The target was a bacterial mRNA interferase of the RelE/StbE family, the toxin of a type II toxin-antitoxin system. Its binding site combined a largely hydrophobic helical surface with the exposed edge of a neighboring strand.

Target sequence: MFTLVVPDQFLKTANKFFNRHPDLISQLIKIIEILINDPLHPSLQLHSLKGKFKGLSAIRLAYKYRITIIMQIEKKEITLIDIGSHNNIYR

The binder was a nanobody of 121 residues, starting from this sequence: QVQLVESGGGLVQAGGSLRLSCAASGFTSRIFIMRWYRQAPGKEREWVAAILPTFNFTYYADSVKGRFTISRDNAKNTVYLQMNSLKPEDTAVYYCNVLLPDAGGRLESYWGQGTQVTVSA

This is the structural model for those sequences.
Amino acid sequence: MFTLVVPDQFLKTANKFFNRHPDLISQLIKIIEILINDPLHPSLQLHSLKGKFKGLSAIRLAYKYRITIIMQIEKKEITLIDIGSHNNIYR
Amino acid sequence: QVQLVESGGGLVQAGGSLRLSCAASGFTSRIFIMRWYRQAPGKEREWVAAILPTFNFTYYADSVKGRFTISRDNAKNTVYLQMNSLKPEDTAVYYCNVLLPDAGGRLESYWGQGTQVTVSA
Repeated sequence: MFTLVVPDQFLKTANKFFNRHPDLISQLIKIIEILINDPLHPSLQLHSLKGKFKGLSAIRLAYKYRITIIMQIEKKEITLIDIGSHNNIYR
Repeated sequence: QVQLVESGGGLVQAGGSLRLSCAASGFTSRIFIMRWYRQAPGKEREWVAAILPTFNFTYYADSVKGRFTISRDNAKNTVYLQMNSLKPEDTAVYYCNVLLPDAGGRLESYWGQGTQVTVSA
């Protein structure tokens, strides 16, 4: 079982995102449950980021949208960092 | 100390209604998600409804859409589940669950002890 860490900055960013995309909030709920139980579940499409984002990973929220995370397997912690479009979240 | 107390369960005939309450206390942080789950005899616990106060959003399992309504009283940290058009298949122990952040933002899950709902034919 993993513990989610939801920093205030992520909540602020997510609130702005879901004001624009209220239909995706139900998907966030599903992702939270999957992350806690099995962060390697194929539906998440977990992958490591490269370059200046090395040390971060991304998971799929929807076709065009991703959530950026830090996964600390030894601590069993997943920190939610950012949420946005695929093209914008990696800048 | 976080406490969740469910109430409002009971025995009702098919087609009837019940209103469940979940009173949450013992914390100062904001609730990230508050959820209702249920567990029927011989089955796994299943999710029923959720409310996400930060996003002012409610969400339902397909099996209860149109019949159940989750709501909250902002002043009391109390969440309600209004259950209408009840069916024998809704018979279960209903559990309240909350996810609360600690000071570091770590979400912790808390469960109530459940309230029995029995729907007779």

Residues are numbered sequentially along each chain, without an antibody numbering scheme. In the starting model, the binder's CDR2 loop laid Leu52, Phe55, Phe57 and Tyr59 against the helices. From CDR1, Phe32 touched target Leu11 and Ile32, while Arg30 and Arg35 formed salt bridges with target Asp8 and Glu33, respectively. CDR3 ran along the strand, where Gly105 and Leu107 made backbone hydrogen bonds and Arg106 paired with target Glu77.

All structures and binding changes here were computed by a model, and none was measured. Each design was made from, and compared with, the best one so far, called the incumbent. Substitutions always refer to the binder.

## Design 1: positions 106 and 107

Changing Arg106 to Met and Leu107 to Tyr lowered predicted affinity. Arg106 had hydrogen-bonded to target Thr3 and paired with Glu77, while Leu107 had rested against target Leu4 and Val6. Methionine cannot form a salt bridge, but the variant could not be placed reliably, so its contacts and the cause of the decline remained uncertain.

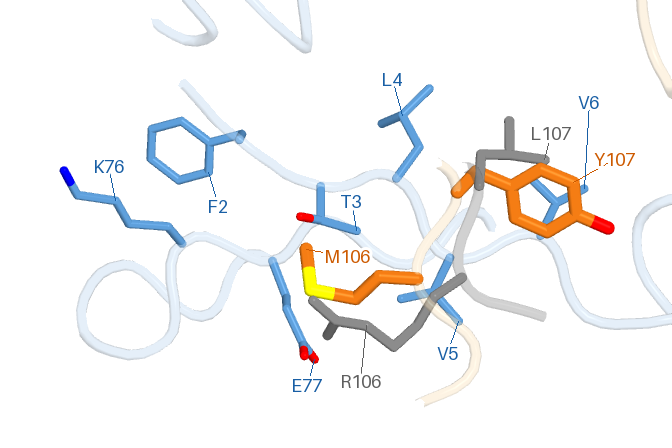
Arg106 to Met and Leu107 to Tyr are overlaid on the earlier pose, with old side chains gray, new ones orange and target residues, including Thr3, Leu4, Val6 and Glu77, blue. The close-ups each come from a single predicted structure, whose polar contacts are dashed; the text follows the consensus of the predictions, so the two can differ.

## Design 2: position 57

Phe57 to Ser raised predicted affinity and became the incumbent. The phenyl ring had simply leaned on target Ile25. Serine kept that contact and added hydrogen bonds to the backbone of target Ile25 and Ser26, suggesting that a small hydroxyl suited this spot better than a nonpolar ring.

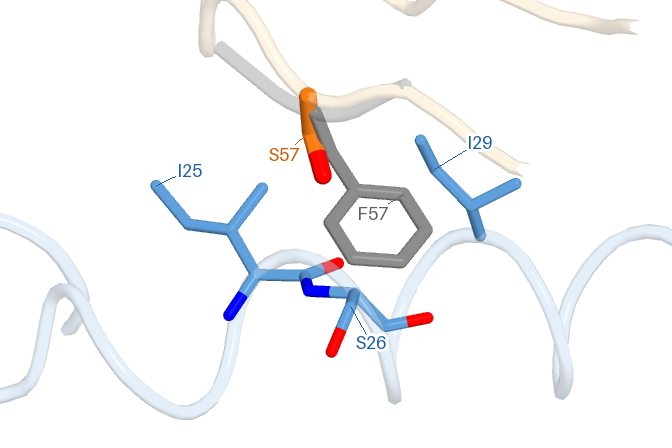
Phe57 to Ser is shown near target Ile25, Ser26 and Ile29, with the old binder overlaid on the new pose.

## Design 3: position 52

Leu52 to Val ranked lower than the incumbent. Leucine had touched target Leu28 and Ile29, whereas valine reached only Ile29. Both side chains are hydrophobic, so the likely problem was valine's shorter reach.

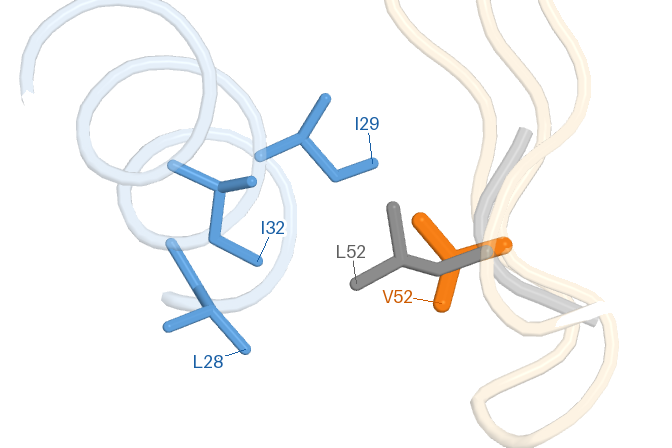
Leu52 to Val is shown beside target Leu28, Ile29 and Ile32.

## Design 4: position 107

Leu107 to Val left predicted affinity about level and was not kept. Valine preserved the backbone hydrogen bond to target Leu4 and the packing against Leu4 and Val6. Here the shorter side chain apparently did the same job.

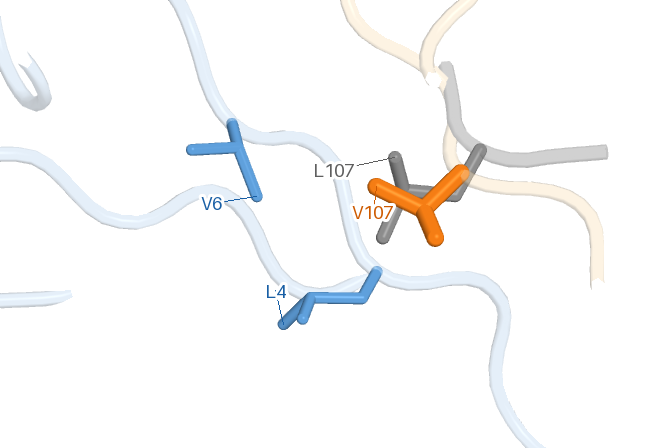
Leu107 to Val is shown against target Leu4 and Val6.

## Design 5: positions 54 and 105

Thr54 to Ala with Gly105 to Tyr ranked about the same, so the incumbent stayed. Position 54 only grazed target Asn15 in either form. Tyr105 retained glycine's backbone hydrogen bond to target Val6 and added contacts with Val6, Pro7 and Asp8, but the added surface brought the pair no net benefit.

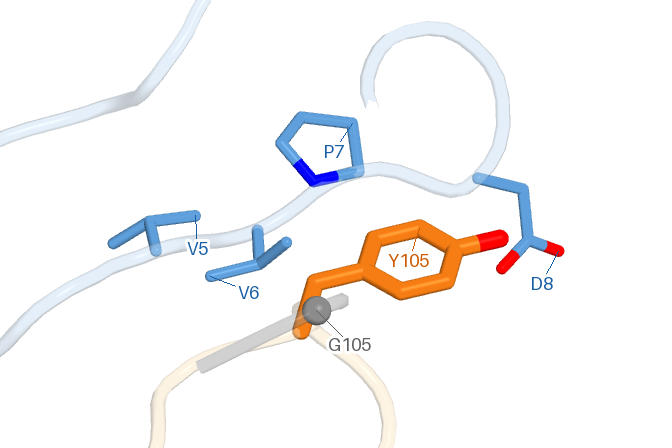
Gly105 to Tyr is shown alongside target Val5, Val6, Pro7 and Asp8.

## Design 6: position 105

The calculation disfavored Gly105 to Met. The backbone bond to target Val6 survived and methionine gained a contact with Pro7, so the contacts did not explain the decline.

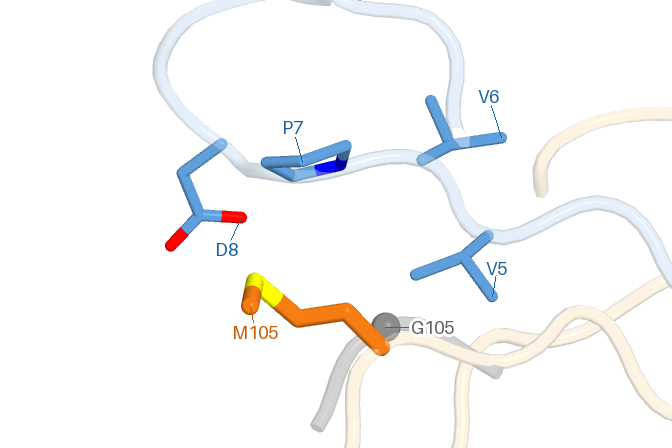
Gly105 to Met is shown with target Val5, Val6, Pro7 and Asp8.

## Design 7: positions 35 and 106

With Arg35 to Lys and Arg106 to His, predicted affinity fell sharply. The arginines had formed salt bridges with target Glu33 and Glu77, respectively. Lysine is shorter and histidine is mostly uncharged at neutral pH, so either pairing might have suffered. The model gave no trustworthy arrangement of the complex in which to check this.

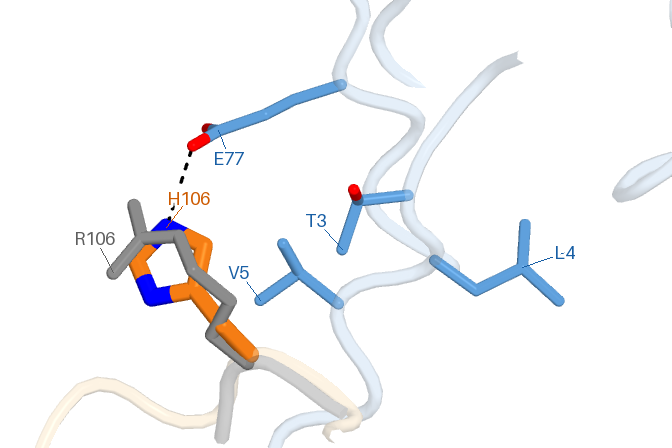
Arg106 to His is shown near target Thr3, Leu4, Val5 and Glu77.

## Design 8: positions 54 and 57

Thr54 to Leu combined with Ser57 to Phe ranked lower. Leu54 remained peripheral, skimming target Leu11 and Asn15. The restored Phe57 touched target Ile25, Ser26 and Ile29 but gave up serine's hydrogen bonds, and binder Phe32 lost contact with target Val6. This agreed with the earlier preference for serine, although Leu54 may also have contributed.

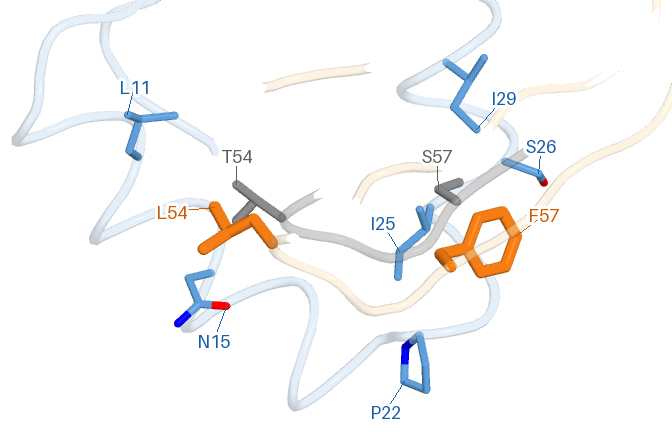
Thr54 to Leu and Ser57 to Phe are shown with target Leu11, Asn15, Ile25, Ser26 and Ile29.

## Design 9: positions 33 and 55

Ile33 to Leu and Phe55 to Trp produced a large rise in predicted affinity, and both joined Ser57 in the new incumbent. Tryptophan kept phenylalanine's contacts with target Ala14, Asn15, Phe18 and Leu28, extended to Ile25 and hydrogen-bonded to Asn15. Binder position 33 traded packing against target Ile32 for glancing contact with Ile29, Ile32 and Glu33, while binder Arg106 gained target Val5. The larger indole ring, with its NH donor, was the likelier source of the gain, but this design did not separate the substitutions.

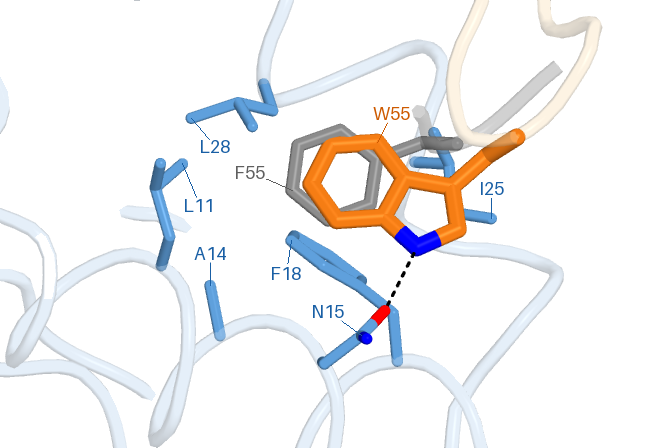
Phe55 to Trp is shown among target Leu11, Ala14, Asn15, Phe18, Ile25 and Leu28.

## Design 10: positions 101 and 103

Pro101 to Ser and Ala103 to Ser made no appreciable difference to the ranking and were not carried forward. Neither CDR3 position held a persistent contact with the target before or after, which probably explained the tolerance.

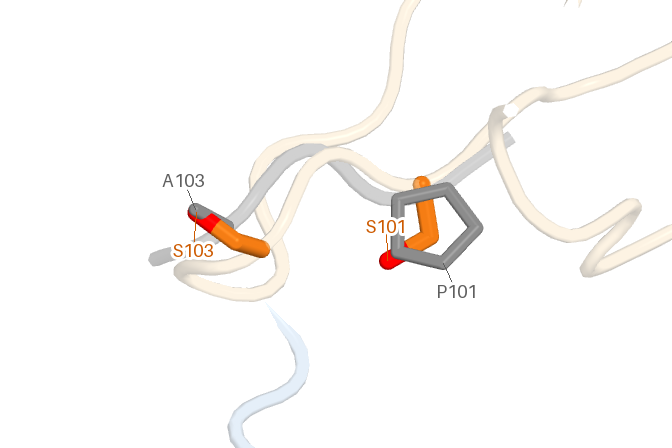
Pro101 to Ser and Ala103 to Ser are shown with no target residue close enough to draw.

## Design 11: positions 52 and 59

Leu52 to Arg together with Tyr59 to Gln was disfavored. Gln59 kept tyrosine's contacts with target Ile29 and Lys30 and added a hydrogen bond to the Ser26 backbone. Arg52, however, lost target Leu28, and binder Trp55 lost both its contact with target Ala14 and its bond to Asn15. A charge on this hydrophobic patch may have unsettled the neighboring packing.

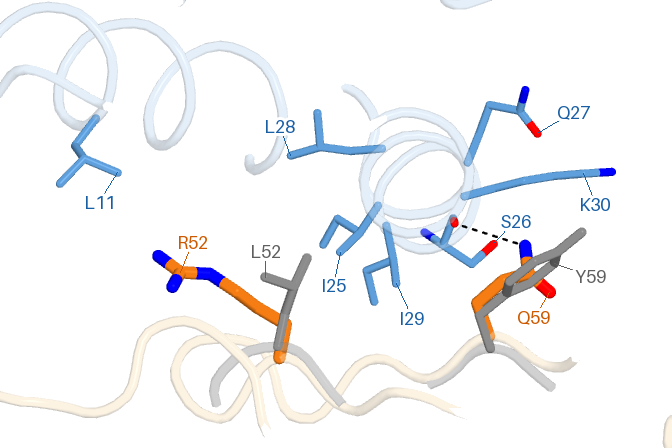
Leu52 to Arg and Tyr59 to Gln are shown near target Ser26, Leu28, Ile29 and Lys30.

## Design 12: position 105

Gly105 to Ile lowered predicted affinity. Isoleucine kept the backbone bond to target Val6 and added packing against Val5, Val6 and Pro7. As with methionine, the contacts offered no reason for the loss, and bulk alone seemed insufficient because the design carrying tyrosine had held level.

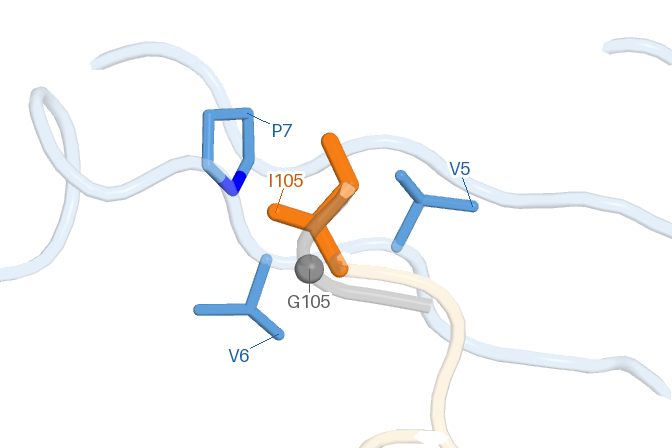
Gly105 to Ile is shown beside target Val5, Val6 and Pro7.

## Design 13: position 52

Leu52 to Tyr ranked far lower. Tyrosine stayed on target Ile29 and hydrogen-bonded to Glu33, but lost Leu28. Nearby, binder Trp55 gained target Leu11 and Ile32, while binder Ser57 lost its packing against target Ile25. Every replacement for Leu52 had given up Leu28, suggesting that leucine's fit mattered more than an added polar bond.

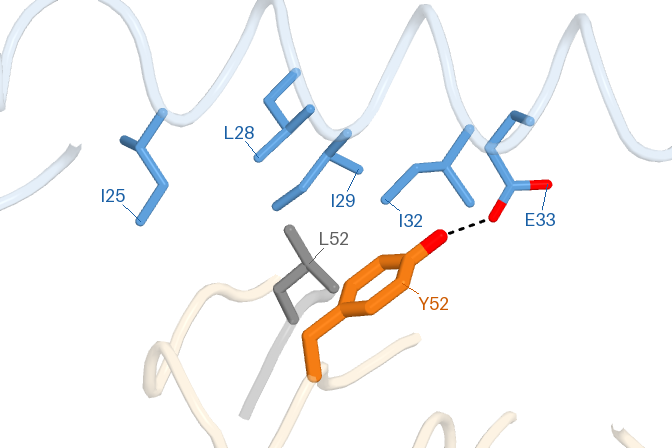
Leu52 to Tyr is shown with target Ile25, Leu28, Ile29, Ile32 and Glu33.

## Design 14: position 106

Arg106 to Tyr caused predicted affinity to fall. Tyrosine still touched target Val5 and Glu77, but it lost Thr3 and replaced the salt bridge to Glu77 with a hydrogen bond. Made alone, this substitution suggested that a neutral donor could not match arginine's charge and shape.

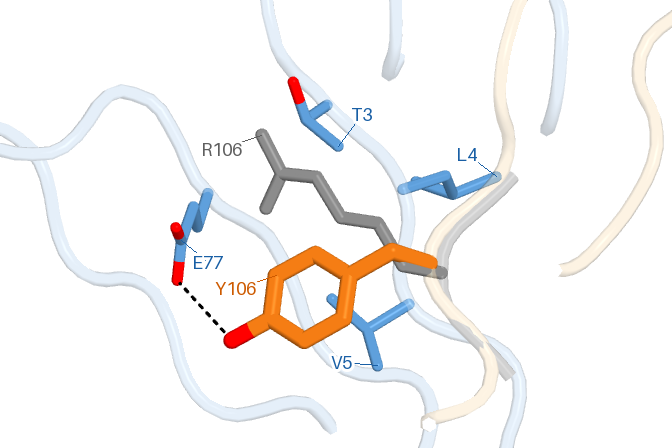
Arg106 to Tyr is shown against target Thr3, Leu4, Val5 and Glu77.

## Design 15: position 35

Arg35 to Tyr was strongly disfavored. The salt bridge with target Glu33 became a hydrogen bond, and the ring settled against target Ile29, while binder Leu52 lost target Leu28. Both the missing charge and the disturbed packing may have contributed.

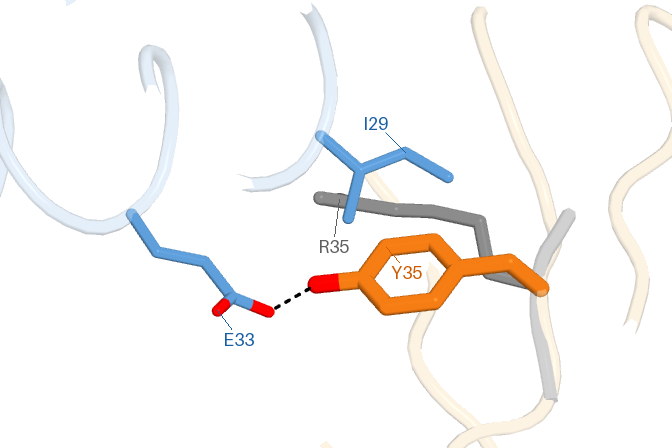
Arg35 to Tyr is shown near target Ile29 and Glu33, with the old binder overlaid on the new pose.

## Design 16: positions 55 and 109

Trp55 to Phe with Ser109 to Asp sent predicted affinity steeply down. Phe55 lacked tryptophan's hydrogen bond to target Asn15 and its contact with Leu28, and binder Arg106 lost target Val5. Position 109 made no lasting contact in either form. That pointed to the loss of tryptophan, though an effect of the new negative charge could not be excluded.

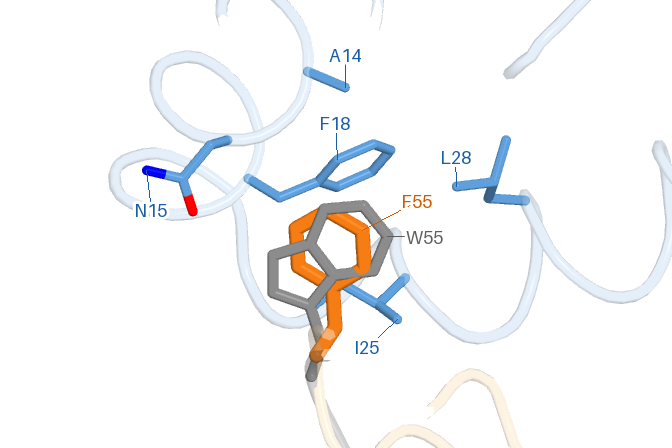
Trp55 to Phe is shown among target Ala14, Asn15, Phe18, Ile25 and Leu28.

## Design 17: position 32

Phe32 to Ile ranked far below the incumbent. The ring had spanned target Val6 on the strand and target Ile32 on a helix, whereas isoleucine held no stable contact. Binder Arg106 also lost target Val5. Phenylalanine's reach apparently helped join the two parts of the site.

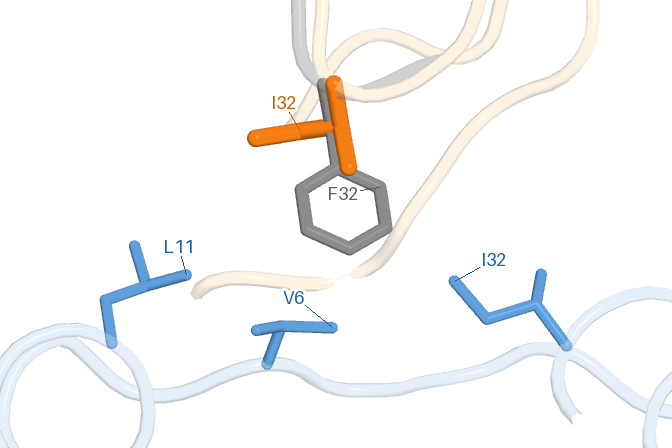
Phe32 to Ile is shown facing target Val6, Leu11 and Ile32.

## Design 18: positions 33 and 106

Leu33 to Tyr and Arg106 to Asn were heavily disfavored as a pair. Tyr33 turned light contacts with target Ile29, Ile32 and Glu33 into firmer packing and hydrogen-bonded to Glu33, and binder Leu52 gained target Ile32. Asn106 kept only target Val5, losing Thr3 and the Glu77 salt bridge. That loss plausibly outweighed the gains, although Tyr33 may have carried its own cost.

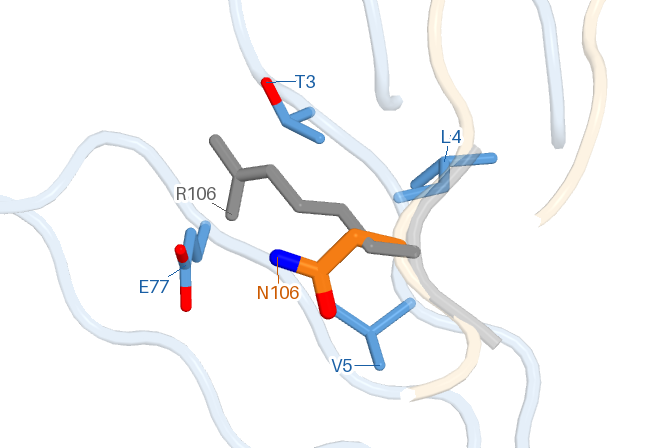
Arg106 to Asn is shown beside target Thr3, Leu4, Val5 and Glu77.

## Design 19: position 55

Trp55 to Leu brought a large fall in predicted affinity. Leucine still touched target Asn15, Phe18 and Ile25, but lost Ala14, Leu28 and the hydrogen bond to Asn15. Binder Leu52 also lost target Leu28. This substitution isolated position 55 and suggested that a smaller, purely hydrophobic side chain could not replace the indole.

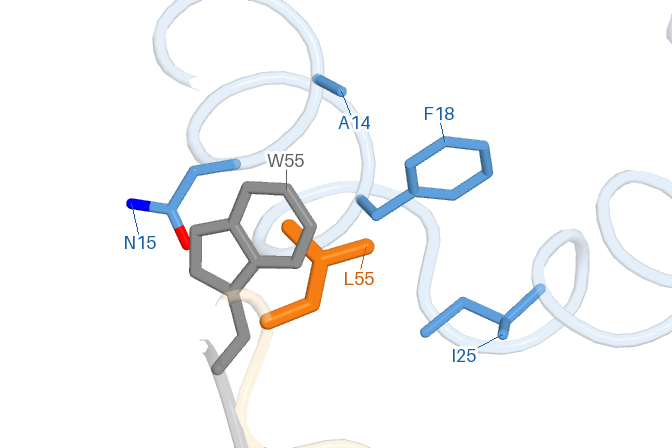
Trp55 to Leu is shown with target Ala14, Asn15, Phe18 and Ile25, with the old binder overlaid on the new pose.

## The final design

Design 9 was the best overall and ranked far above the start, carrying Ile33 to Leu, Phe55 to Trp and Phe57 to Ser. Its interface was predicted with confidence and also included framework Trp47, which touched and hydrogen-bonded to target Glu33.

Final sequence: QVQLVESGGGLVQAGGSLRLSCAASGFTSRIFLMRWYRQAPGKEREWVAAILPTWNSTYYADSVKGRFTISRDNAKNTVYLQMNSLKPEDTAVYYCNVLLPDAGGRLESYWGQGTQVTVSA

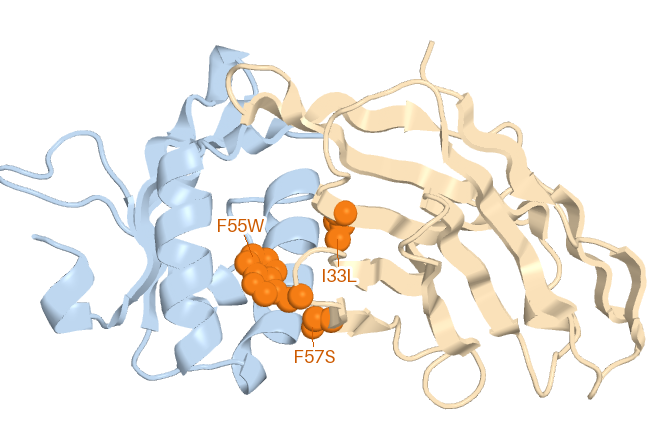
The final complex is shown with the target pale blue, the binder pale orange and the side chains that differ from the start as orange spheres.

## What the predictions favored

On the helices, the predictions favored closely fitted hydrophobic side chains in the binder: tryptophan at 55 for broad packing and a bond to target Asn15, leucine at 52 to reach target Leu28, and phenylalanine at 32 to span helix and strand. Position 57 did better with a small serine bonding to the target backbone. Arginines at 35 and 106 were preferred opposite target Glu33 and Glu77.

Along the strand, binder positions 105 and 107 supplied backbone hydrogen bonds, with glycine sufficient at 105 and either leucine or valine at 107. The calculations argued against methionine or isoleucine at 105, against shrinking residues 32, 52 or 55, and against tyrosine or probably a charge at 52. They also disfavored trading either salt bridge for a neutral hydrogen bond, even where the replacement touched new target surface.